The target is a MaoC/PaaZ C-terminal domain-containing protein from Micrococcales, possibly just one domain of it. Its site consists mostly of loops, with a few helical residues.

Target sequence: MTSQEAVSQSAQRLKAEDLPIGETLELGSYTVTEEEIIAFAQQWDPQYFHVDREAAAASDFGGIIASGIHTVAIFQRLCVENFFSRFDIIAGRKVSELQFKRPVFPGAVLRGEVLINSVTPAGPGRAAFTSTGTLVDDRGRLMFSIENDSLIRTRGETPAEPNA

Starting design, an 83-residue minibinder: MAYFDEEMNADDAEDAAIRARDSGSPAARQFAAELLRRVVERHGGDEEEFGQVERVLRLVSADDPAWEPVARELVRLIKRRLR

Backbone model:
């Protein structure tokens, strides 16, 4: 991709003013396999109930479960594919309020959503937005939630902040 | 304490019971039985449901395989009541 093509694509991406404040964006679904659970955890979170089938089978869980960190990565992937790719995102600033609500077993289908909470000025040509992300399973049960604060480009003027 | 959240429901308890059956794990059986107890407590269970919780806990403690059909029937009772 040339520098001119990169500039043109940035100009065509949605800006802070386009964020649907108070609305939920659908992020699609991801099916997690046992093989990927073990491979991820062998590298990043090698607790026995994430990597050792026999030991995990003897645990309270009765089998392998995904690392909580792996579920954060899945949520981030869904964000990139179905949200950040459409918007002129600059960078993440803060991740907070991670809650792991239910264990994620092999074969789970995780559906992602993100609620846009607020958009505030963050300097020339920039705004910060806050969001609440979730993963739910195919029965609608909450598996995971996260709060994010991210930087995004504005169309020109910094958006006025609503009265507190 | 095991991986509990106050939002866990009868579907969670059913899944835990299935995993306990399939794994053969005594720890998983105890977890499933305790989850059933908490679901019944949170949703205002009646005398029959609490009696069946006690029965499941006793069968799990005795390592008696009859725990599974009793737990499965208890899940059916809970789901019918909460529909």
């Amino acid at each position: 991709m040339t520098s001119q093509e990169a500039v043109s694509q940035s100009a065509q991406r949605l800006k802070a003013e386009d964020l649907p404040i108070g609305e939920t964006l659908e992020l699609g679904s991801y099916t997690v396999t046992e093989e990927e659970i073990i491979a991820f955890a062998q590298q990043w979170d090698p607790q026995y109930f994430h990597v050792d089938r026999e030991a995990a089978a003897a645990s309270d869980f009765g089998g392998i479960i995904a690392s909580g960190i792996h579920t954060v990565a899945i949520f981030q992937r869904l964000c990139v594919e179905n949200f950040f790719s459409r918007f002129d995102i600059i960078a993440g600033r803060k991740v907070s309020e991670l809650q792991f609500k239910r264990p994620v077993f092999p074969g789970a289908v995780l559906r992602g959503e993100v609620l846009i909470n607020s958009v505030t000025p963050a300097g020339p040509g920039r705004a910060a937005f806050t969001s609440t992300g979730t993963l739910v399973d195919d029965r609608g049960r909450l598996m995971f939630s996260i709060e994010n604060d991210s930087l995004i480009r504005t169309r020109g003027e910094t958006p006025a902040e609503p009265n507190a | 304490m095991a991986y509990f959240d106050e939002e866990m429901n009868a579907d969670d308890a059913e899944d835990a019971a299935i995993r306990a059956r399939d794994s053969g794990s005594p720890a998983a059986r105890q977890f499933a039985a305790e989850l059933l107890r908490r679901v019944v407590e949170r949703h205002g269970g009646d005398e029959e449901e609490f009696g069946q919780v006690e029965r499941v806990l006793r069968l799990v403690s005795a390592d008696d395989p009859a725990w599974e059909p009793v737990a499965r029937e208890l899940v059916r009772l809970i789901k019918r009541r909460l529909r």

On the target, the site includes the Ala57 to Gly62 stretch, Lys101, Arg102, Pro103, Phe105, Arg139 and Arg141. The binder meets it mainly with its N-terminal loop and first helix. All structures here are predictions, and each verdict on binding is computed from them rather than measured. Every variant is compared with the baseline, the best design up to that point.

The first variant has phenylalanine in place of binder Tyr3, arginine in place of Ala27 and glutamine in place of Arg83. Tyr3 and Arg83 have no stable target contacts, while Ala27 grazes target Ala58, Ser59 and Asp60. Predicted affinity rises, and all three substitutions enter the baseline. Phe3 and binder Asp5 now pack against target Lys101, Arg27 forms a salt bridge with target Asp60, and Gln83 stays out of contact. Added packing and charge pairing could both help, but their effects cannot be separated.

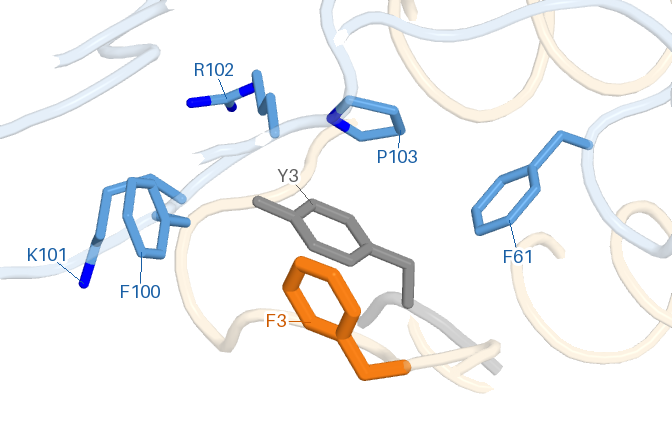
Phenylalanine in place of Tyr3 near target Phe61 and Phe100 to Pro103, with the old side chain gray, the new one orange and target residues blue. In every panel, a dashed line is a polar contact in that particular model; a bond that most other predictions lack is treated as absent in the text.

Next comes leucine in place of binder Asn9, a loop residue that brushes target Arg102 and Arg141. This is predicted to be neutral, so the baseline stands. Leu9 rests against Arg141, and binder Phe4 gains packing on target Arg102 and Pro103, but binder Asp5 and Met8 lose theirs on Lys101 and Arg102. The loop seems to trade one set of contacts for another.

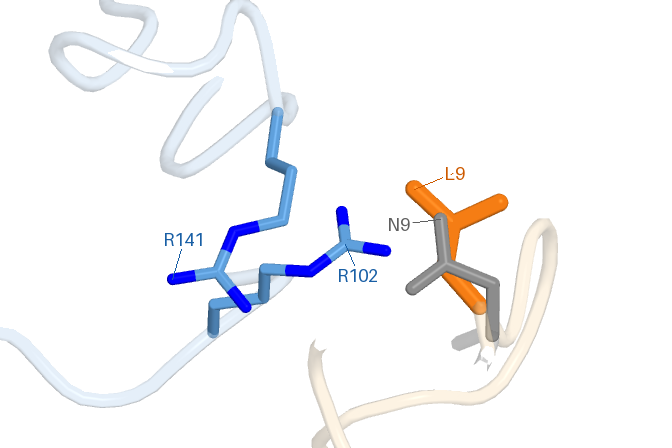
Leucine in place of Asn9, with target Arg102 and Arg141.

Binder Ser23, in the first helix, sits against target Gly62. With glycine in its place, predicted affinity falls sharply and the substitution is dropped. No reliable bound arrangement emerges. Glycine removes the side chain and tends to destabilize helices, and either effect could undo a close fit against the target's backbone.

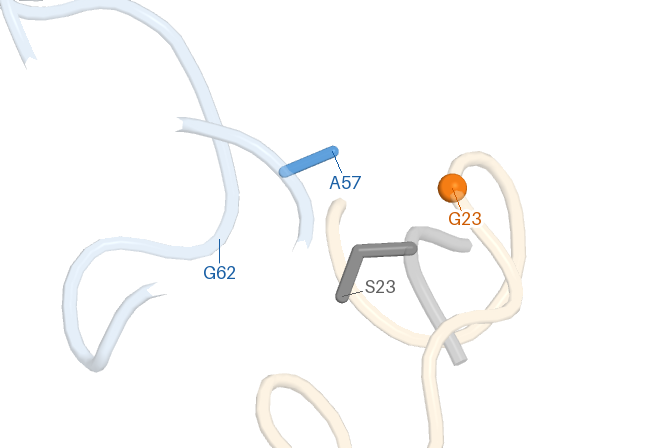
Glycine in place of Ser23, with target Ala57 and Gly62.

Another variant puts alanine in place of Pro69, which lies in the binder's fourth helix without lasting target contact. Predicted affinity holds level, and proline stays. Alanine makes no contact either, which probably explains the indifference.

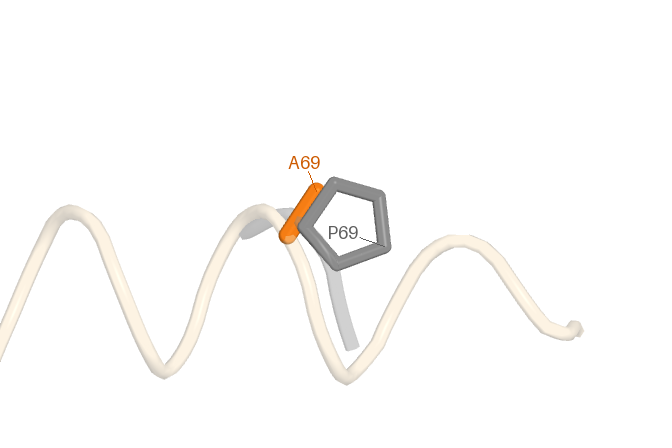
Alanine in place of Pro69, with no target residue close enough to draw.

Leucine in place of Asn9 returns, together with histidine in place of Arg55 and glutamate in place of Val70. Of these binder residues, only Asn9 reaches the target, lightly, at Arg102 and Arg141. The set is predicted to be neutral and is not kept. Leu9 only skims Arg102, and the other two remain off the interface. Binder Phe4 gains packing on Arg102 and Pro103, and Glu6 pairs with target Lys101, while Met8 loses its packing on Arg102. Again the loop appears to reshuffle without net gain.

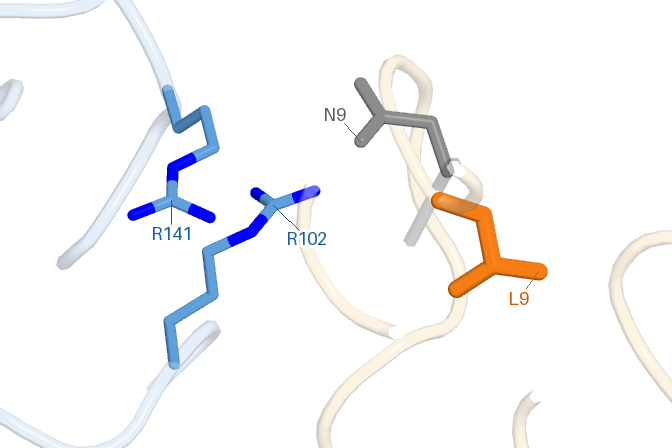
Leucine in place of Asn9, beside target Arg102 and Arg141.

The following variant combines aspartate in place of Glu6 with glutamate in place of Val70, two binder positions without stable contacts in this baseline. Predicted affinity is essentially unchanged, and neither is adopted. Neither new residue engages the target, and the loss of binder Asp5's packing on Lys101 seems to cost little.

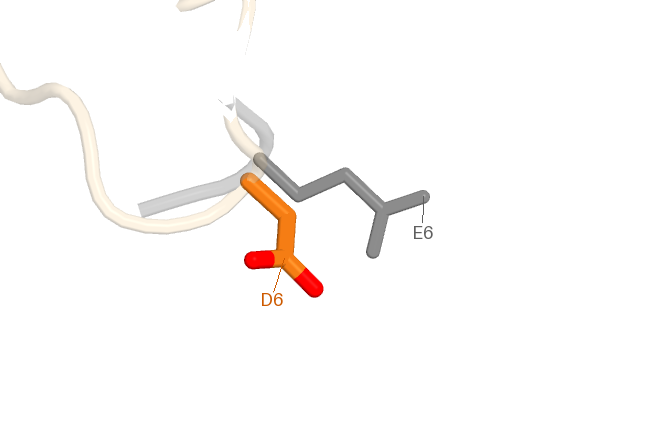
Aspartate in place of Glu6, with no target residue near enough to show.

Binder Arg19 lies against target Phe105 from the first helix. Isoleucine in its place is predicted to be strongly deleterious, so arginine stays. The variant cannot be placed on the target with confidence. Arginine can lay its long chain and flat, charged tip along an aromatic ring, which a short, branched side chain probably cannot imitate.

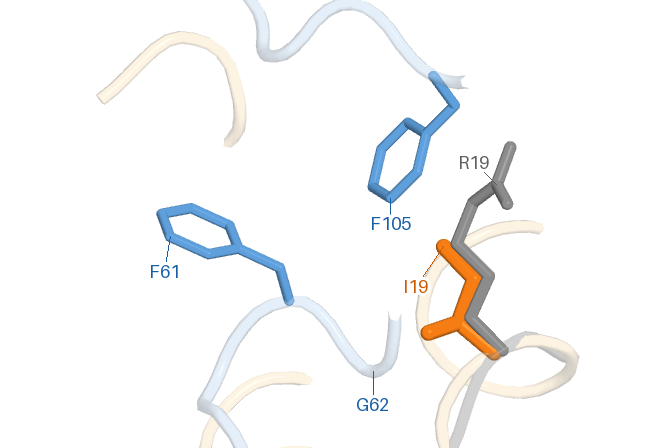
Isoleucine in place of Arg19, overlaid on the baseline pose, with target Phe61, Gly62 and Phe105.

Leucine in place of binder Asn9 is now paired with proline in place of Ala10. Asn9 lightly touches target Arg102 and Arg141, and Ala10, at the start of the first helix, has no steady contact. Predicted affinity rises, and both join the baseline. Leu9 packs against Arg141, Pro10 makes no stable contact, and binder Asp5 and Met8 lose their packing. Since leucine alone is neutral, the gain likely comes from proline or from the pairing. Proline often suits a helix's first turn and may steady the adjoining loop.

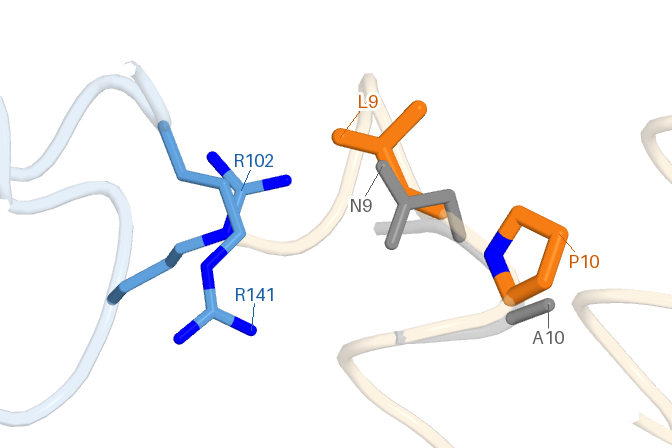
Leucine in place of Asn9 and proline in place of Ala10, with target Arg102 and Arg141.

The next variant carries glutamine in place of binder Asp15, which forms salt bridges with target Arg139 and Arg141, and tryptophan in place of Arg19, the partner of target Phe105. Predicted affinity drops steeply, and both are discarded. No dependable complex is modelled. Glutamine gives up the negative charge, and tryptophan lacks arginine's charge and flexibility, so either could be responsible.

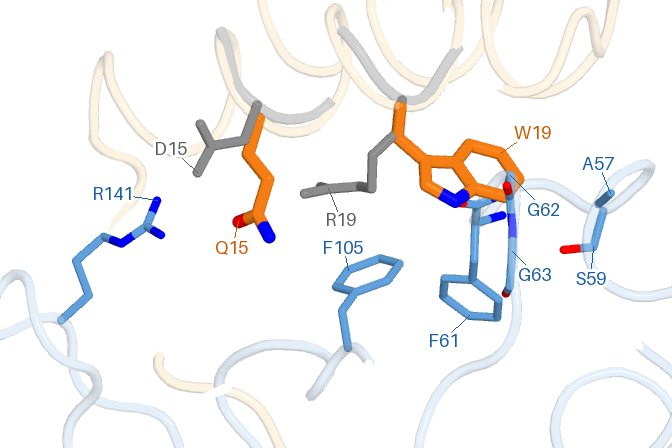
Tryptophan in place of Arg19 and glutamine in place of Asp15, overlaid on the baseline pose, with target residues including Phe61, Phe105 and Arg141.

Glu49, in the binder's third helix, has no regular contact with the target. Isoleucine in its place is predicted to be deleterious and is left out. Isoleucine does not engage the target either, so the contacts offer no explanation.

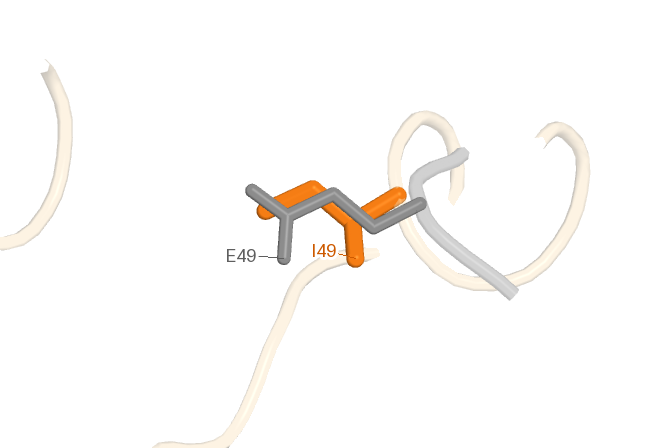
Isoleucine in place of Glu49, with no target residue close enough to draw.

Back in the binder's loop, a variant has arginine in place of Glu6, which grazes target Lys101, and glutamine in place of Leu9, which rests on target Arg141. Predicted affinity falls a long way, and the baseline is retained. Arg6 finds no stable partner and Gln9 only brushes Arg102, although binder Glu7 picks up packing and a salt bridge with Lys101. A charge reversal near a basic patch and the lost leucine packing are both plausible causes.

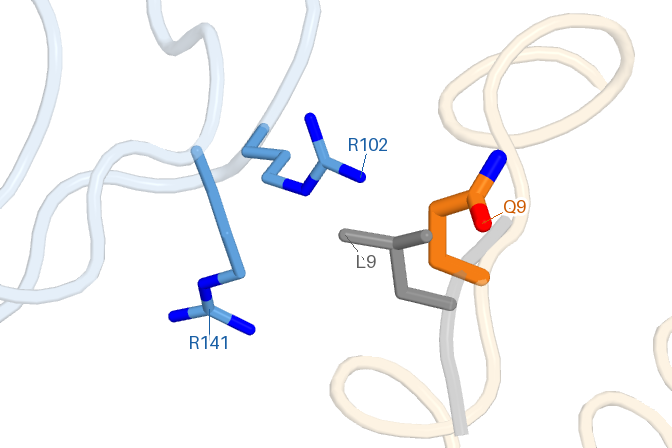
Glutamine in place of Leu9, with target Arg102 and Arg141.

Then come leucine in place of binder Met1, tyrosine in place of Phe3 and valine in place of Ala28. Met1 skims target Phe49, His50 and Gly68, Phe3 now packs on Lys101, Arg102 and Pro103, and Ala28 grazes Ser59, Asp60 and Gly62. Together they are predicted to be strongly deleterious, and none is kept. The binding geometry becomes uncertain. Valine may crowd the target's loop, or tyrosine's hydroxyl may fit poorly, though the starting design does dock with tyrosine there.

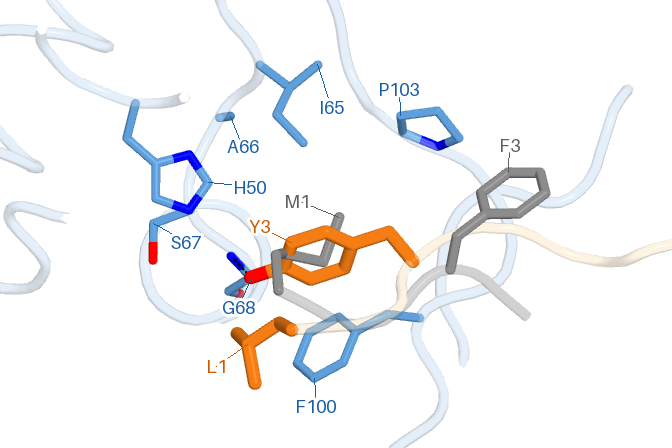
Tyrosine in place of Phe3 and leucine in place of Met1, with target residues including His50, Ile65, Phe100 and Pro103.

Another pairing is valine in place of binder Phe3 and glutamate in place of Asp12. Phe3 lies along target Lys101 to Pro103, while Asp12 packs on Arg102 and forms salt bridges with it and Arg141. Predicted affinity falls heavily, leaving the baseline as it is. No trustworthy pose results. Valine lacks the ring's broad surface, and glutamate's extra length may misplace the charge, but neither is tested alone.

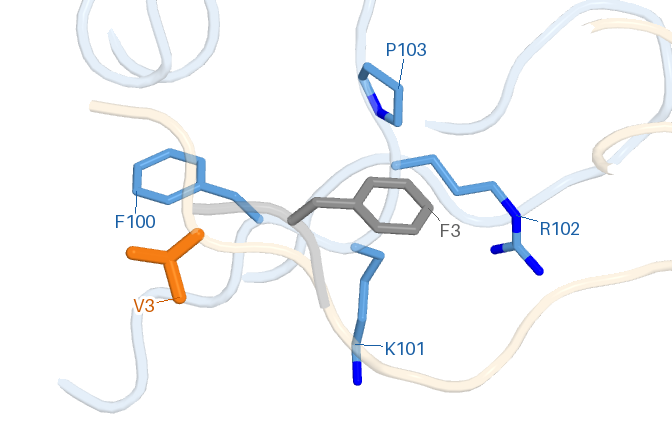
Valine in place of Phe3, with target Phe100, Lys101, Arg102 and Pro103.

A further variant has tryptophan in place of binder Glu7, methionine in place of Arg19 and serine in place of Arg27. Glu7 makes a backbone hydrogen bond to target Arg102, and the arginines lie against target Phe105 and Asp60, respectively. The combination is predicted to be severely deleterious and is set aside. It too lacks a credible docked structure. Losing Arg19 may be enough, judging by the isoleucine variant, but the other substitutions could contribute.

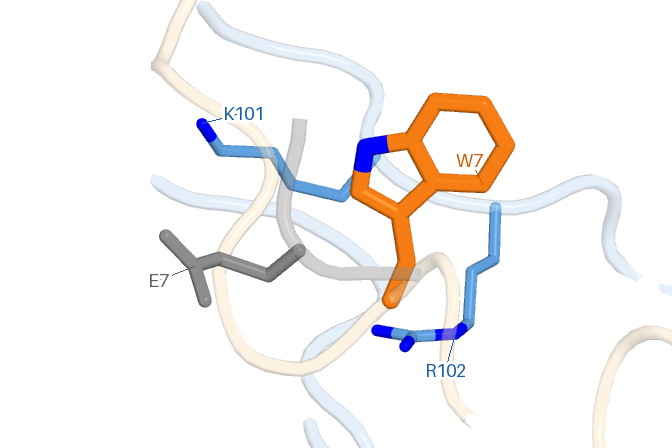
Tryptophan in place of Glu7, overlaid on the baseline pose, with target Lys101 and Arg102.

Binder Met8 has no steady target contact in the current baseline. Proline in its place is predicted to be beneficial and is carried forward. Pro8 only brushes target Arg102, so direct contact explains little. More likely, its ring restricts the loop to shapes that suit the target.

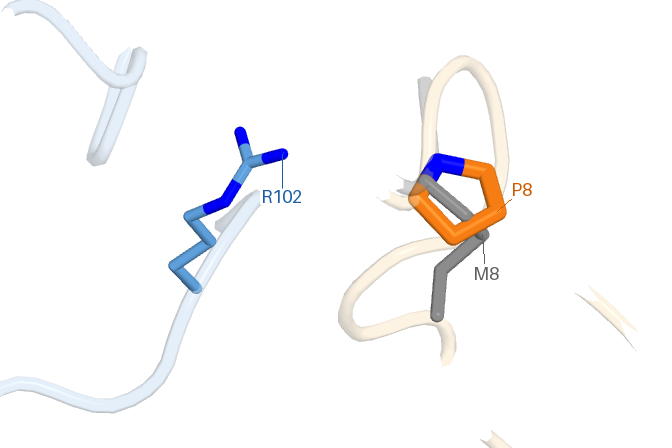
Proline in place of Met8, with target Arg102.

Binder Glu6 now forms a salt bridge with target Lys101. With aspartate in its place, predicted affinity stays about the same, and glutamate remains. The shorter acid keeps the bridge, and binder Phe3 adds packing on target Ile65. This loop position apparently accommodates either length.

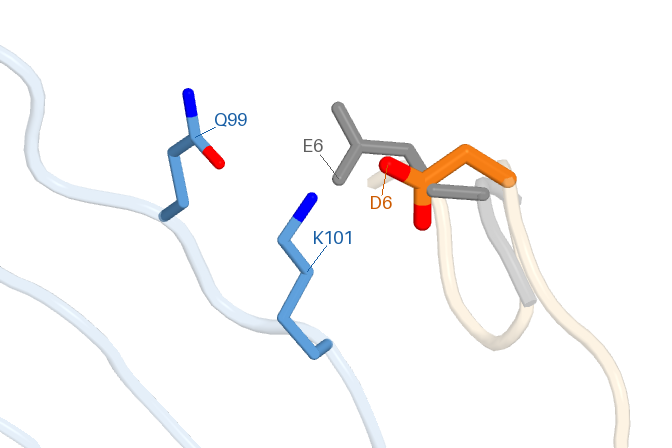
Aspartate in place of Glu6, with target Gln99 and Lys101.

The best design overall carries Phe3, Pro8, Leu9, Pro10, Arg27 and Gln83. Its predicted affinity is far above the starting design's, and its interface is modelled with confidence.

Final sequence: MAFFDEEPLPDDAEDAAIRARDSGSPRARQFAAELLRRVVERHGGDEEEFGQVERVLRLVSADDPAWEPVARELVRLIKRRLQ

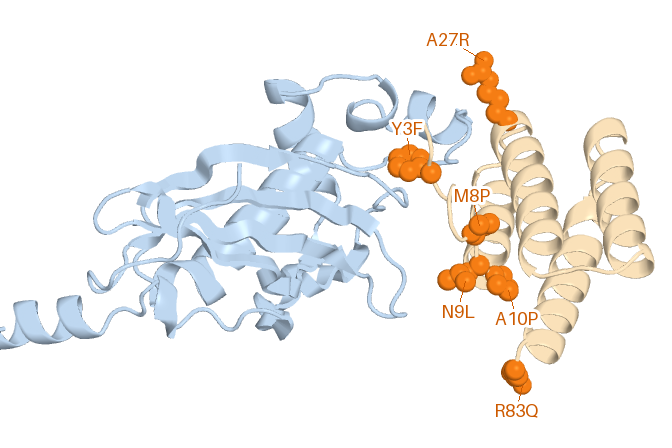
The whole final complex, with the target pale blue, the binder pale orange and side chains that differ from the start as orange spheres.

For this target, the predictions favor an acidic binder face opposite the basic patch. Binder Glu6 pairs with target Lys101, Asp11 with Arg139, Asp12 with Arg102 and Arg141, and Asp15 with Arg139 and Arg141. They also favor nonpolar packing from the binder's loop, with Phe3 against target Phe61, Phe100, Arg102 and Pro103, Phe4 against Arg102 and Pro103, and Leu9 against Arg141. Prolines at binder positions 8 and 10 may hold that loop in shape, while backbone hydrogen bonds tie Phe4 and Glu7 to target Lys101 and Arg102.

Further along, the predictions favor keeping binder Arg19 on target Phe105 and Ser23 against Gly62, the contacts best supported by single substitutions. Binder Ser25 hydrogen-bonds to the backbone of target Ala58 and Ser59, and Phe31 packs on Asp60, where Arg27's early salt bridge does not persist. The predictions argue against replacing Arg19 with a hydrophobic residue, putting glycine at position 23 or putting isoleucine at position 49. On the weaker evidence of combined substitutions, they also disfavor shrinking Phe3, lengthening Asp12, neutralizing Asp15, or bringing in a positive charge at position 6 along with a polar residue at position 9.